The surface that this nanobody covers on its target, a TfoX N-terminal domain-containing protein from the Terrabacteria group, has three parts. A set of strands presents a phenylalanine and a lysine, a loop carries a second phenylalanine among several arginines, and a helix near the end of the chain offers polar side chains and backbone groups. A binder must therefore accommodate both hydrophobic patches and a good deal of positive charge. All structures and effects described here are computed predictions, untested by experiment.

The target sequence is: MIGGPTEARFWSVAEPLLADAAVTRSTMMGLPCLRADGRFFASFDRRNTALLVKLPAARVDELVESGAAEPFAPSGRRFREWASIGSGRPDAWPALLREAFAFVAGQGSSGD

The starting nanobody sequence is: EVQLVESGGGLVQAGGSLRLSCVASGIDIEDDELAWYRQPPGNERDWVATIIQEYGTYADSVKGRFTVSRDNAKNTLYLQMNSLEPEDTATYYCWDDRHRIWGQGTLVTVSS

Computed backbone of the complex, before any changes:
């Protein structure tokens, strides 16, 4: 079970965000994921042992073009706002996870 | 004009079924992340279900009873609700994550 330590790393990196009352654990397509006020922003892809993060489409394109991420397309059709970051770059996971959280938290606009 | 309009709510006995619809106009919802939320009387708005492309995910309280789906040709999001319980009583809202807009809501009342 070589992938087990990598999934544990996902939860370790996610732990500070779970302290936020808006952040909850969930599942999506059988994969562990994180939601902020119900909006998904991160998941762990067991098949590819990769972090999945939700980011603006332009940001995903930037990451893919630079080689920092792969497109996420489990059905052959690309999820425009999701990027896949392999376990060969686990040091990139904390910053990208925080970026994804900020993206969906900013969508949730309070005080209106 | 951009809007989401829910329909299909009503009064139903416990154990019954309802199908909610959310029709989008002024925007194209194809491939959008779409969600259903509900607000029970006197309570906060809770997440119910999300669909991204063809993949649906659900809050624990509705798993196995509710099914989210979409018809891109009709620009419509659906929620099939089976085995309804009094605790499902709420105003149900649809949400388009890409466009950051809410529907107006449709009331579901489940009597025991």
């Amino acid at each position: 079970m070589i992938g087990g330590p990598t999934e544990a790393r996902f939860w370790s990196v996610a732990e500070p965000l779970l302290a936020d009352a808006a952040v909850t654990r969930s599942t999506m397509m059988g994969l562990p994921c994180l939601r902020a006020d119900g909006r998904f922003f991160a998941s762990f892809d067991r098949r590819n042992t990769a972090l999945l993060v939700k980011l603006p489409a332009a940001r995903v394109d930037e990451l893919v073009e630079s080689g920092a991420a792969e497109p996420f397309a489990p059905s052959g059709r690309r999820f425009r706002e999701w990027a896949s970051i392999g376990s060969g770059r686990p040091d990139a996971w904390p910053a990208l996870l925080r970026e994804a959280f900020a993206f969906v938290a900013g969508q949730g606009s309070s005080g209106d | 004009e951009v809007q989401l309009v829910e329909s299909g709510g009503g009064l139903v006995q416990a154990g019954g079924s309802l199908r909610l619809s959310c029709v989008a106009s002024g925007i194209d919802i194809e491939d959008d992340e779409l969600a259903w939320y509900r607000q029970p009387p006197g309570n906060e708005r809770d997440w119910v279900a999300t669909i991204i492309q063809e993949y649906g995910t659900y809050a624990d309280s509705v798993k196995g009873r509710f099914t989210v789906s979409r018809d891109n040709a009709k620009n419509t999001l659906y929620l099939q609700m089976n085995s309804l319980e009094p605790e499902d009583t709420a105003t149900y809202y649809c949400w388009d994550d890409r466009h950051r807009i809410w529907g107006q809501g449709t009331l579901v009342t489940v009597s025991s």

Numbering runs sequentially along each chain and follows no antibody scheme. At the start, the binder's W47, T50 and T57 gather around target F40 on the strands, while its I52, Q53 and Y55 meet target F79 in the loop. Each step mutates the parent, meaning the best design so far, and is judged against it.

The first step, D31Y in CDR1, is predicted to bind far worse. In the parent, the aspartate forms a salt bridge with R77 in the target's loop; with tyrosine, the binder cannot be placed reliably. The mutation both removes a charge and adds a bulky ring, and this step alone cannot say which matters more.

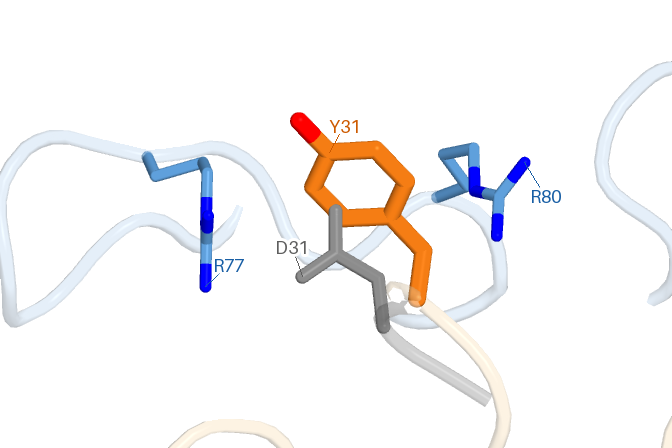
D31Y overlaid on the parent's pose near target R77 and R80, with the old side chain gray, the new one orange and target residues blue. The close-ups each come from a single predicted structure, whose polar contacts are dashed; a bond that most other predictions lack is treated as absent in the text.

Next door, E30D leaves predicted affinity about the same, and the parent is retained. Neither glutamate nor aspartate makes a steady contact with the target here, so shortening the side chain while keeping its charge has little to disturb.

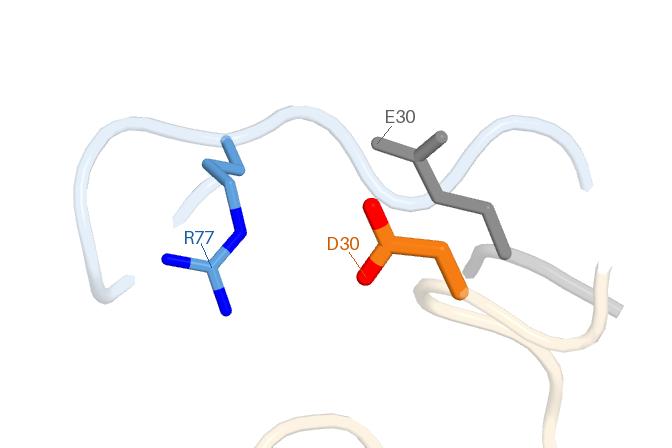
The binder's E30D, shown with target R77.

R98Y, in CDR3, comes out ahead in the prediction and becomes the parent. The arginine sits close to target R80, one positive charge beside another, whereas the tyrosine rests against both R80 and E81 of the target. Elsewhere, binder D31 gains a backbone hydrogen bond to target R80, and binder R100 gains a salt bridge with target E81. The neutral ring probably relieves repulsion while giving these long target side chains a flat surface to lie against.

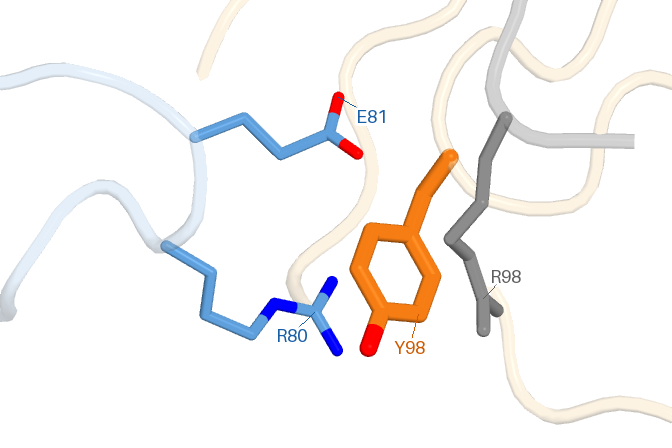
R98Y beside target R80 and E81.

With E33D in CDR1, predicted affinity decreases. The shorter acid keeps the salt bridge with K54 on the target's strands, but now lies near the like charge of target E81. Binder W47 and T57 also lose their packing against target F40, although I52 picks up target W82 and T57 a hydrogen bond to target R35. Glutamate's extra methylene seems to let the ion pair form without unsettling its surroundings.

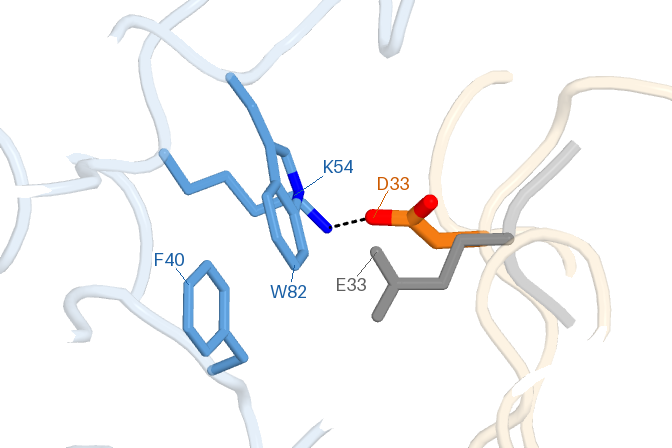
E33D among target F40, K54 and W82.

Combining E33L with T57G in CDR2 puts the design far behind in the prediction, with no dependable binding pose. Leucine cannot form the salt bridge with target K54. Glycine strips the side chain from a threonine that lies against target M28 and F40 and hydrogen-bonds to the backbone of target T27. Either loss could be responsible.

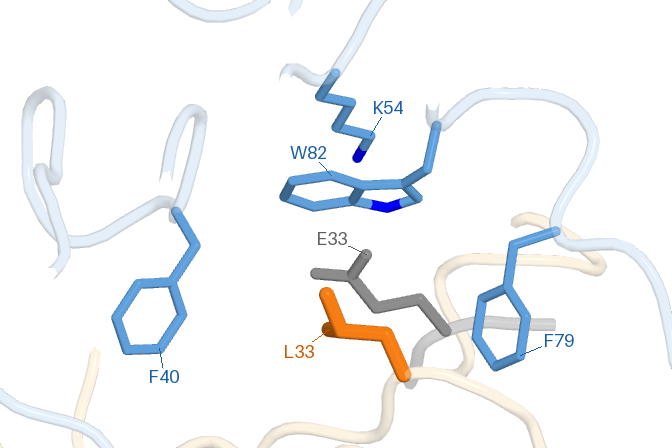
E33L with target F40, K54, F79 and W82.

The pair D32L and Y98W is also predicted to bind far worse. In the parent, both positions engage target R80: D32 of CDR1 through a salt bridge, and Y98 through packing that extends to target E81. The variant has no trustworthy pose, so the missing charge cannot be distinguished from a possible misfit of the larger ring.

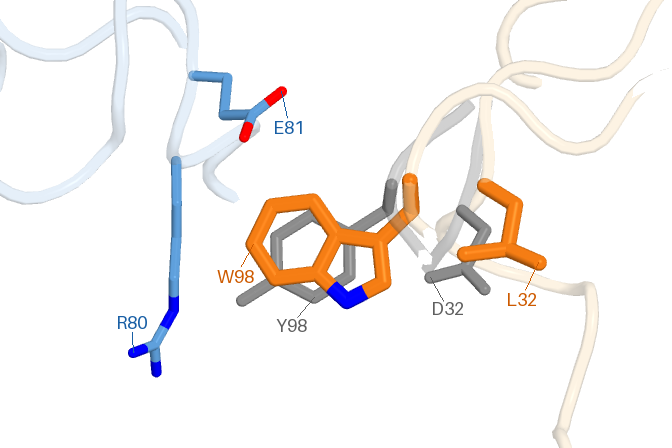
Y98W and D32L near target R80 and E81.

Y55F in CDR2 comes out level in the prediction and is not carried forward. Both rings lie against M29 in a target loop. Aromatic rings are common partners for methionine, and the tyrosine hydroxyl appears to add little here.

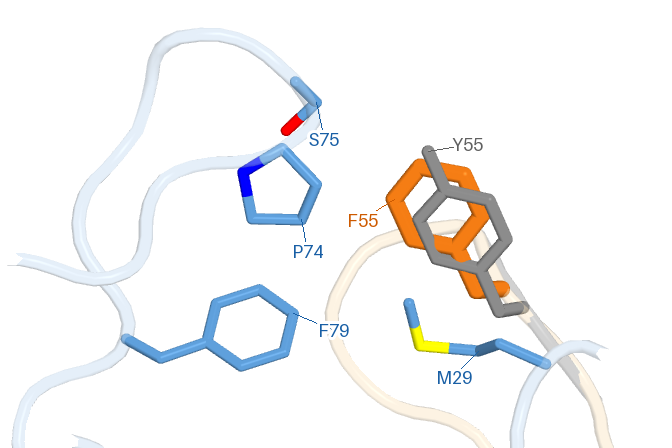
Y55F with target M29, P74, S75 and F79.

Predicted affinity decreases sharply with T50R, also in CDR2. The parent's small threonine sits against target F40, and the arginine variant yields no convincing complex. A long, charged side chain probably fits poorly at this hydrophobic contact, particularly on a surface that already carries positive charge.

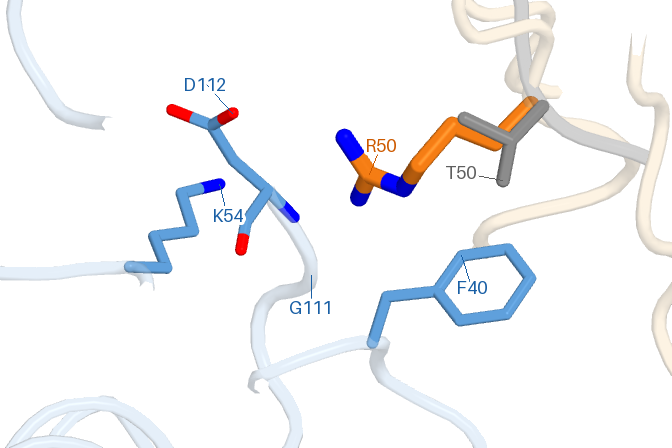
T50R with target F40, K54, G111 and D112.

Together, Y55L and Y98W come out far behind in the prediction. One removes the aromatic ring that meets target M29, the other enlarges the ring that meets target R80 and E81, and the binder's placement becomes uncertain. Tryptophan at 98 now features in two large losses, which makes it suspect, but neither step tests it alone.

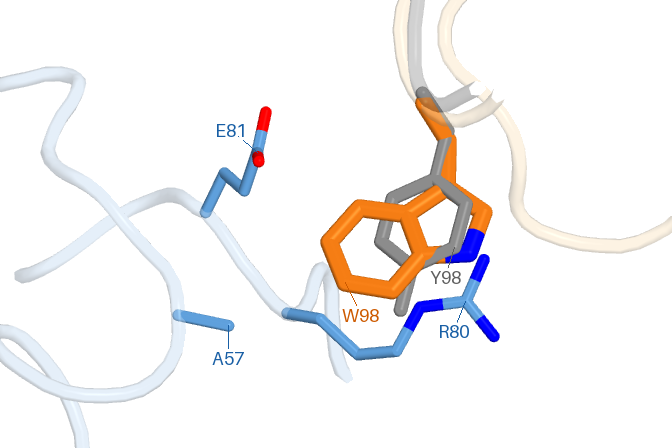
Y98W near target A57, R80 and E81.

A variant carrying D32E and Y55A is predicted to bind worse. Both positions keep their partners, with the glutamate pairing with target R80 and the alanine still touching target M29. The losses appear elsewhere: binder D31 gives up its backbone hydrogen bond to target R80, Q53 its bond to the backbone of target R77, and W47 its contact with target F40. The longer acid, the missing ring or both may shift how the binder sits.

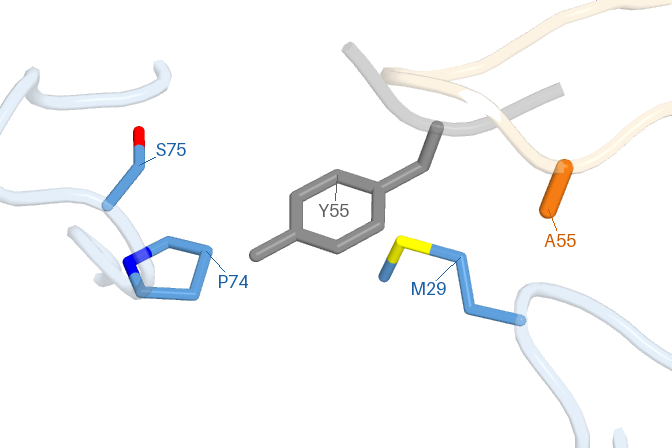
Y55A beside target M29, P74 and S75.

E54R in CDR2 brings a large decrease in predicted affinity. The glutamate only grazes target S75 in this parent, so its direct contacts do not explain why the variant lacks a reliable pose. Electrostatics is a plausible cause, since the mutation turns a negative charge into a positive one beside the target's arginine-rich loop.

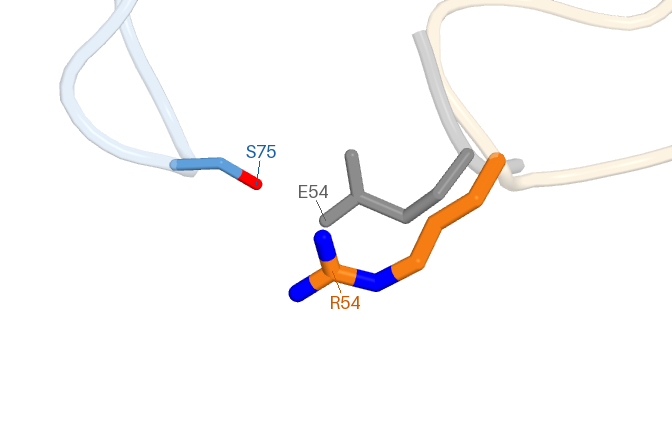
E54R next to target S75.

Back in CDR1, D31Q is predicted to bind about as well as the parent, which stays in place. Glutamine loses the salt bridge with target R77 but keeps the backbone hydrogen bond to target R80, and binder W95 gains packing against target R39. The charge at 31 thus looks dispensable, suggesting that the earlier tyrosine suffers mainly from its size or shape.

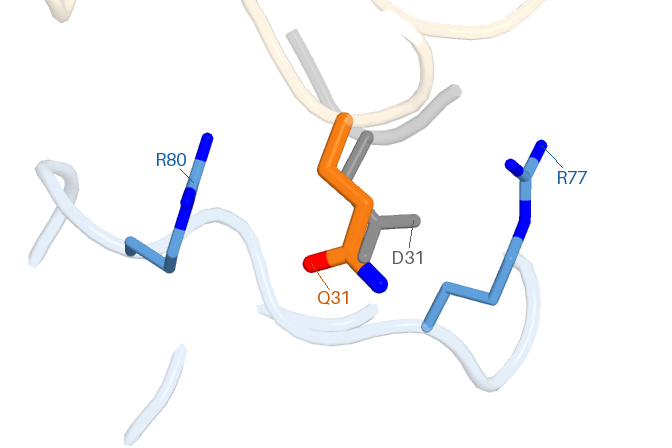
D31Q with target R77 and R80.

Y98L comes out behind in the prediction. Where tyrosine lies against target R80 and E81, leucine only brushes E81. Binder D31 also loses its backbone hydrogen bond to target R80, although W95 gains contact with target R39. Leucine is uncharged too, so tyrosine's advantage over it probably lies in the reach and flat face of the ring.

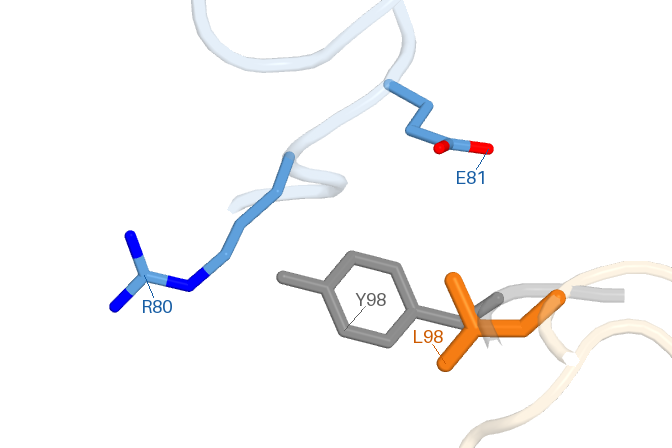
Y98L beside target R80 and E81.

Predicted affinity increases when T57S in CDR2 is paired with W95L in CDR3, and both mutations pass into the new parent. Serine stays against target F40 but gives up threonine's contact with target M28 and its hydrogen bond to the backbone of target T27. The tryptophan makes only a glancing contact with target R39, and leucine makes no steady one. Binder Y37 gains packing against target G38, while I52 loses target M28. These contacts do not readily explain the gain, and neither mutation can be credited separately.

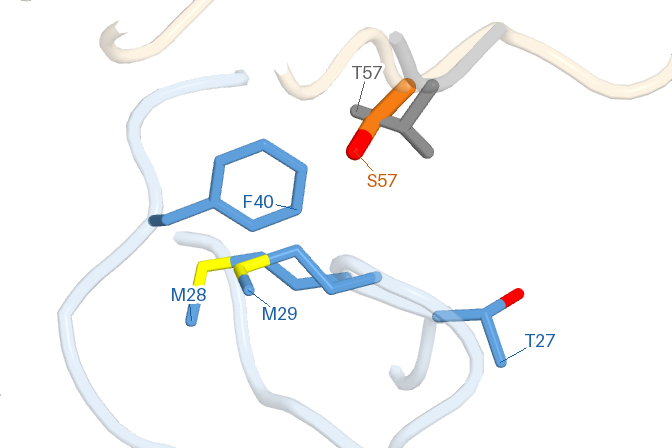
T57S among target T27, M28, M29 and F40.

On this background, E54V is predicted to bind far worse. The parent's glutamate now forms a salt bridge with target R77, which valine cannot supply, and no well-defined complex emerges. With both a positive and a hydrophobic replacement faring so poorly, the negative charge at 54 is the likely requirement.

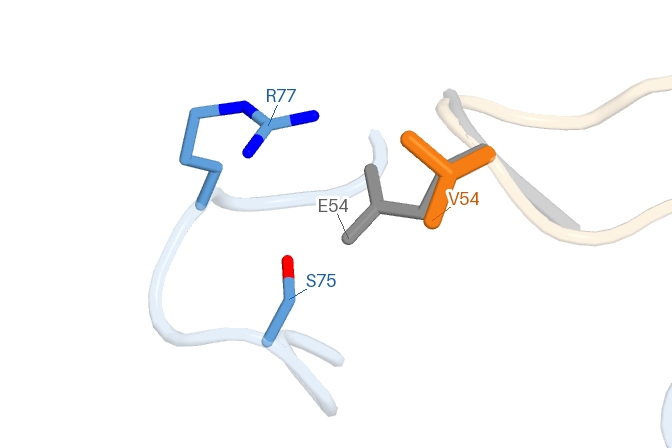
E54V overlaid on the parent's pose, with target S75 and R77.

R100Q in CDR3 leaves predicted affinity essentially unchanged and is not kept. The arginine has mixed surroundings on the target: it pairs with E81 and lies against F103 and Q107, but sits near the positive R39 and K54. Glutamine keeps the Q107 contact and hydrogen-bonds to R39. The new bond and the relief from repulsion may roughly offset the lost salt bridge and F103 contact.

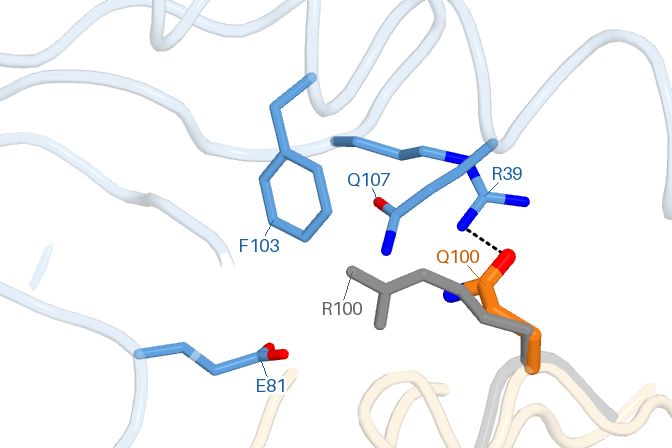
R100Q with target R39, E81, F103 and Q107.

The CDR2 mutation I52R falls far behind in the prediction. Isoleucine makes a hydrophobic contact with target F79, and with arginine the binder finds no reliable position. As at 50, the likely difficulty is a long, strongly hydrated side chain taking the place of a compact one against a phenylalanine.

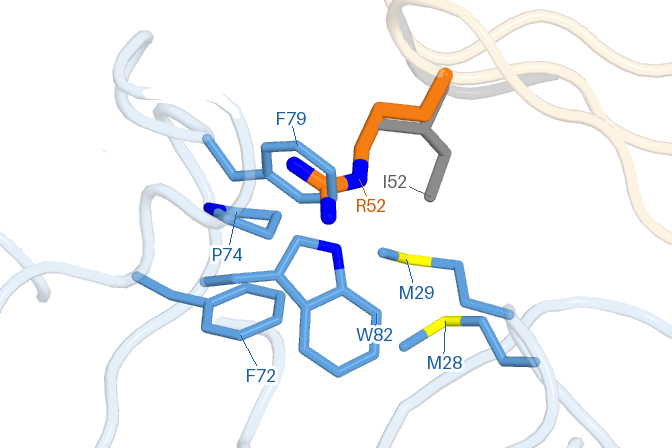
I52R overlaid on the parent's pose, among target M28, M29, F72, P74, F79 and W82.

R100N is predicted to bind better and is adopted. Like glutamine, asparagine gives up the salt bridge with target E81, removes the positive charge near target R39 and K54, hydrogen-bonds to R39 and rests against target Q107. It also bonds to S110 and to the backbone of Q107 in the target's helix. Nearby, binder D97 gains a backbone hydrogen bond to target Q107, and binder W102 settles against target G111. Since glutamine brings no gain, removing the charge seems insufficient; the shorter amide probably suits the geometry of the helix better.

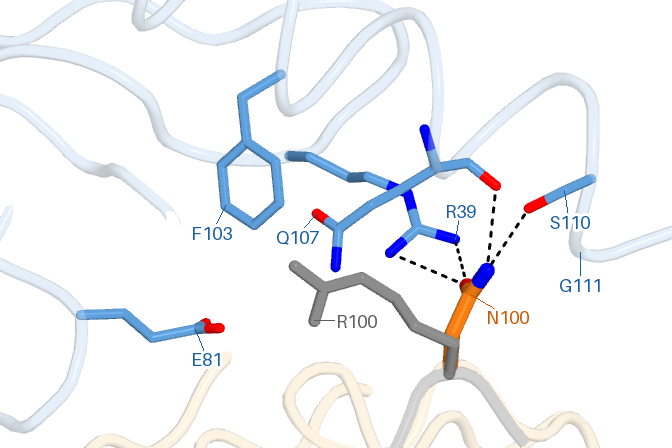
R100N with target R39, E81, F103, Q107, S110 and G111.

The best design overall carries T57S, W95L, R98Y and R100N. It is predicted to bind far better than the starting nanobody, and its interface is modelled with confidence.

Its sequence is: EVQLVESGGGLVQAGGSLRLSCVASGIDIEDDELAWYRQPPGNERDWVATIIQEYGSYADSVKGRFTVSRDNAKNTLYLQMNSLEPEDTATYYCLDDYHNIWGQGTLVTVSS

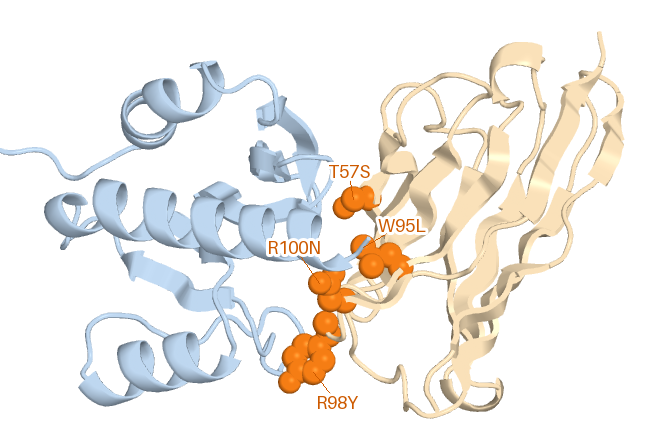
The whole final complex, with the target pale blue, the binder pale orange and the side chains that differ from the start as orange spheres.

Against this target, the predictions favor a binder that meets positive charge with acidic side chains. Binder D31 and E54 pair with target R77, D32 with target R80, E33 with target K54, and D97 with target R39 and K54. The evidence is clearest for glutamate at 54 and for glutamate over aspartate at 33, whereas position 31 also accepts glutamine.

At the hydrophobic patches, the predictions favor compact, uncharged residues alongside aromatic ones. Binder T50 and S57 join framework W47 on target F40, I52 meets target F79, and either tyrosine or phenylalanine at 55 covers target M29. Serine at 57 is supported only in combination with leucine at 95. In CDR3, the preferred choices are tyrosine at 98, against target R80 and E81, and asparagine at 100, linking target R39 to the helix through hydrogen bonds.

The predictions argue against arginine at binder positions 50, 52, 54 and 98, against tyrosine at 31, and against valine at 54 or leucine at 98. Tryptophan at 98, leucine at 32 or 33, glycine at 57 and loss of the ring at 55 also call for caution, though each is seen only alongside another mutation.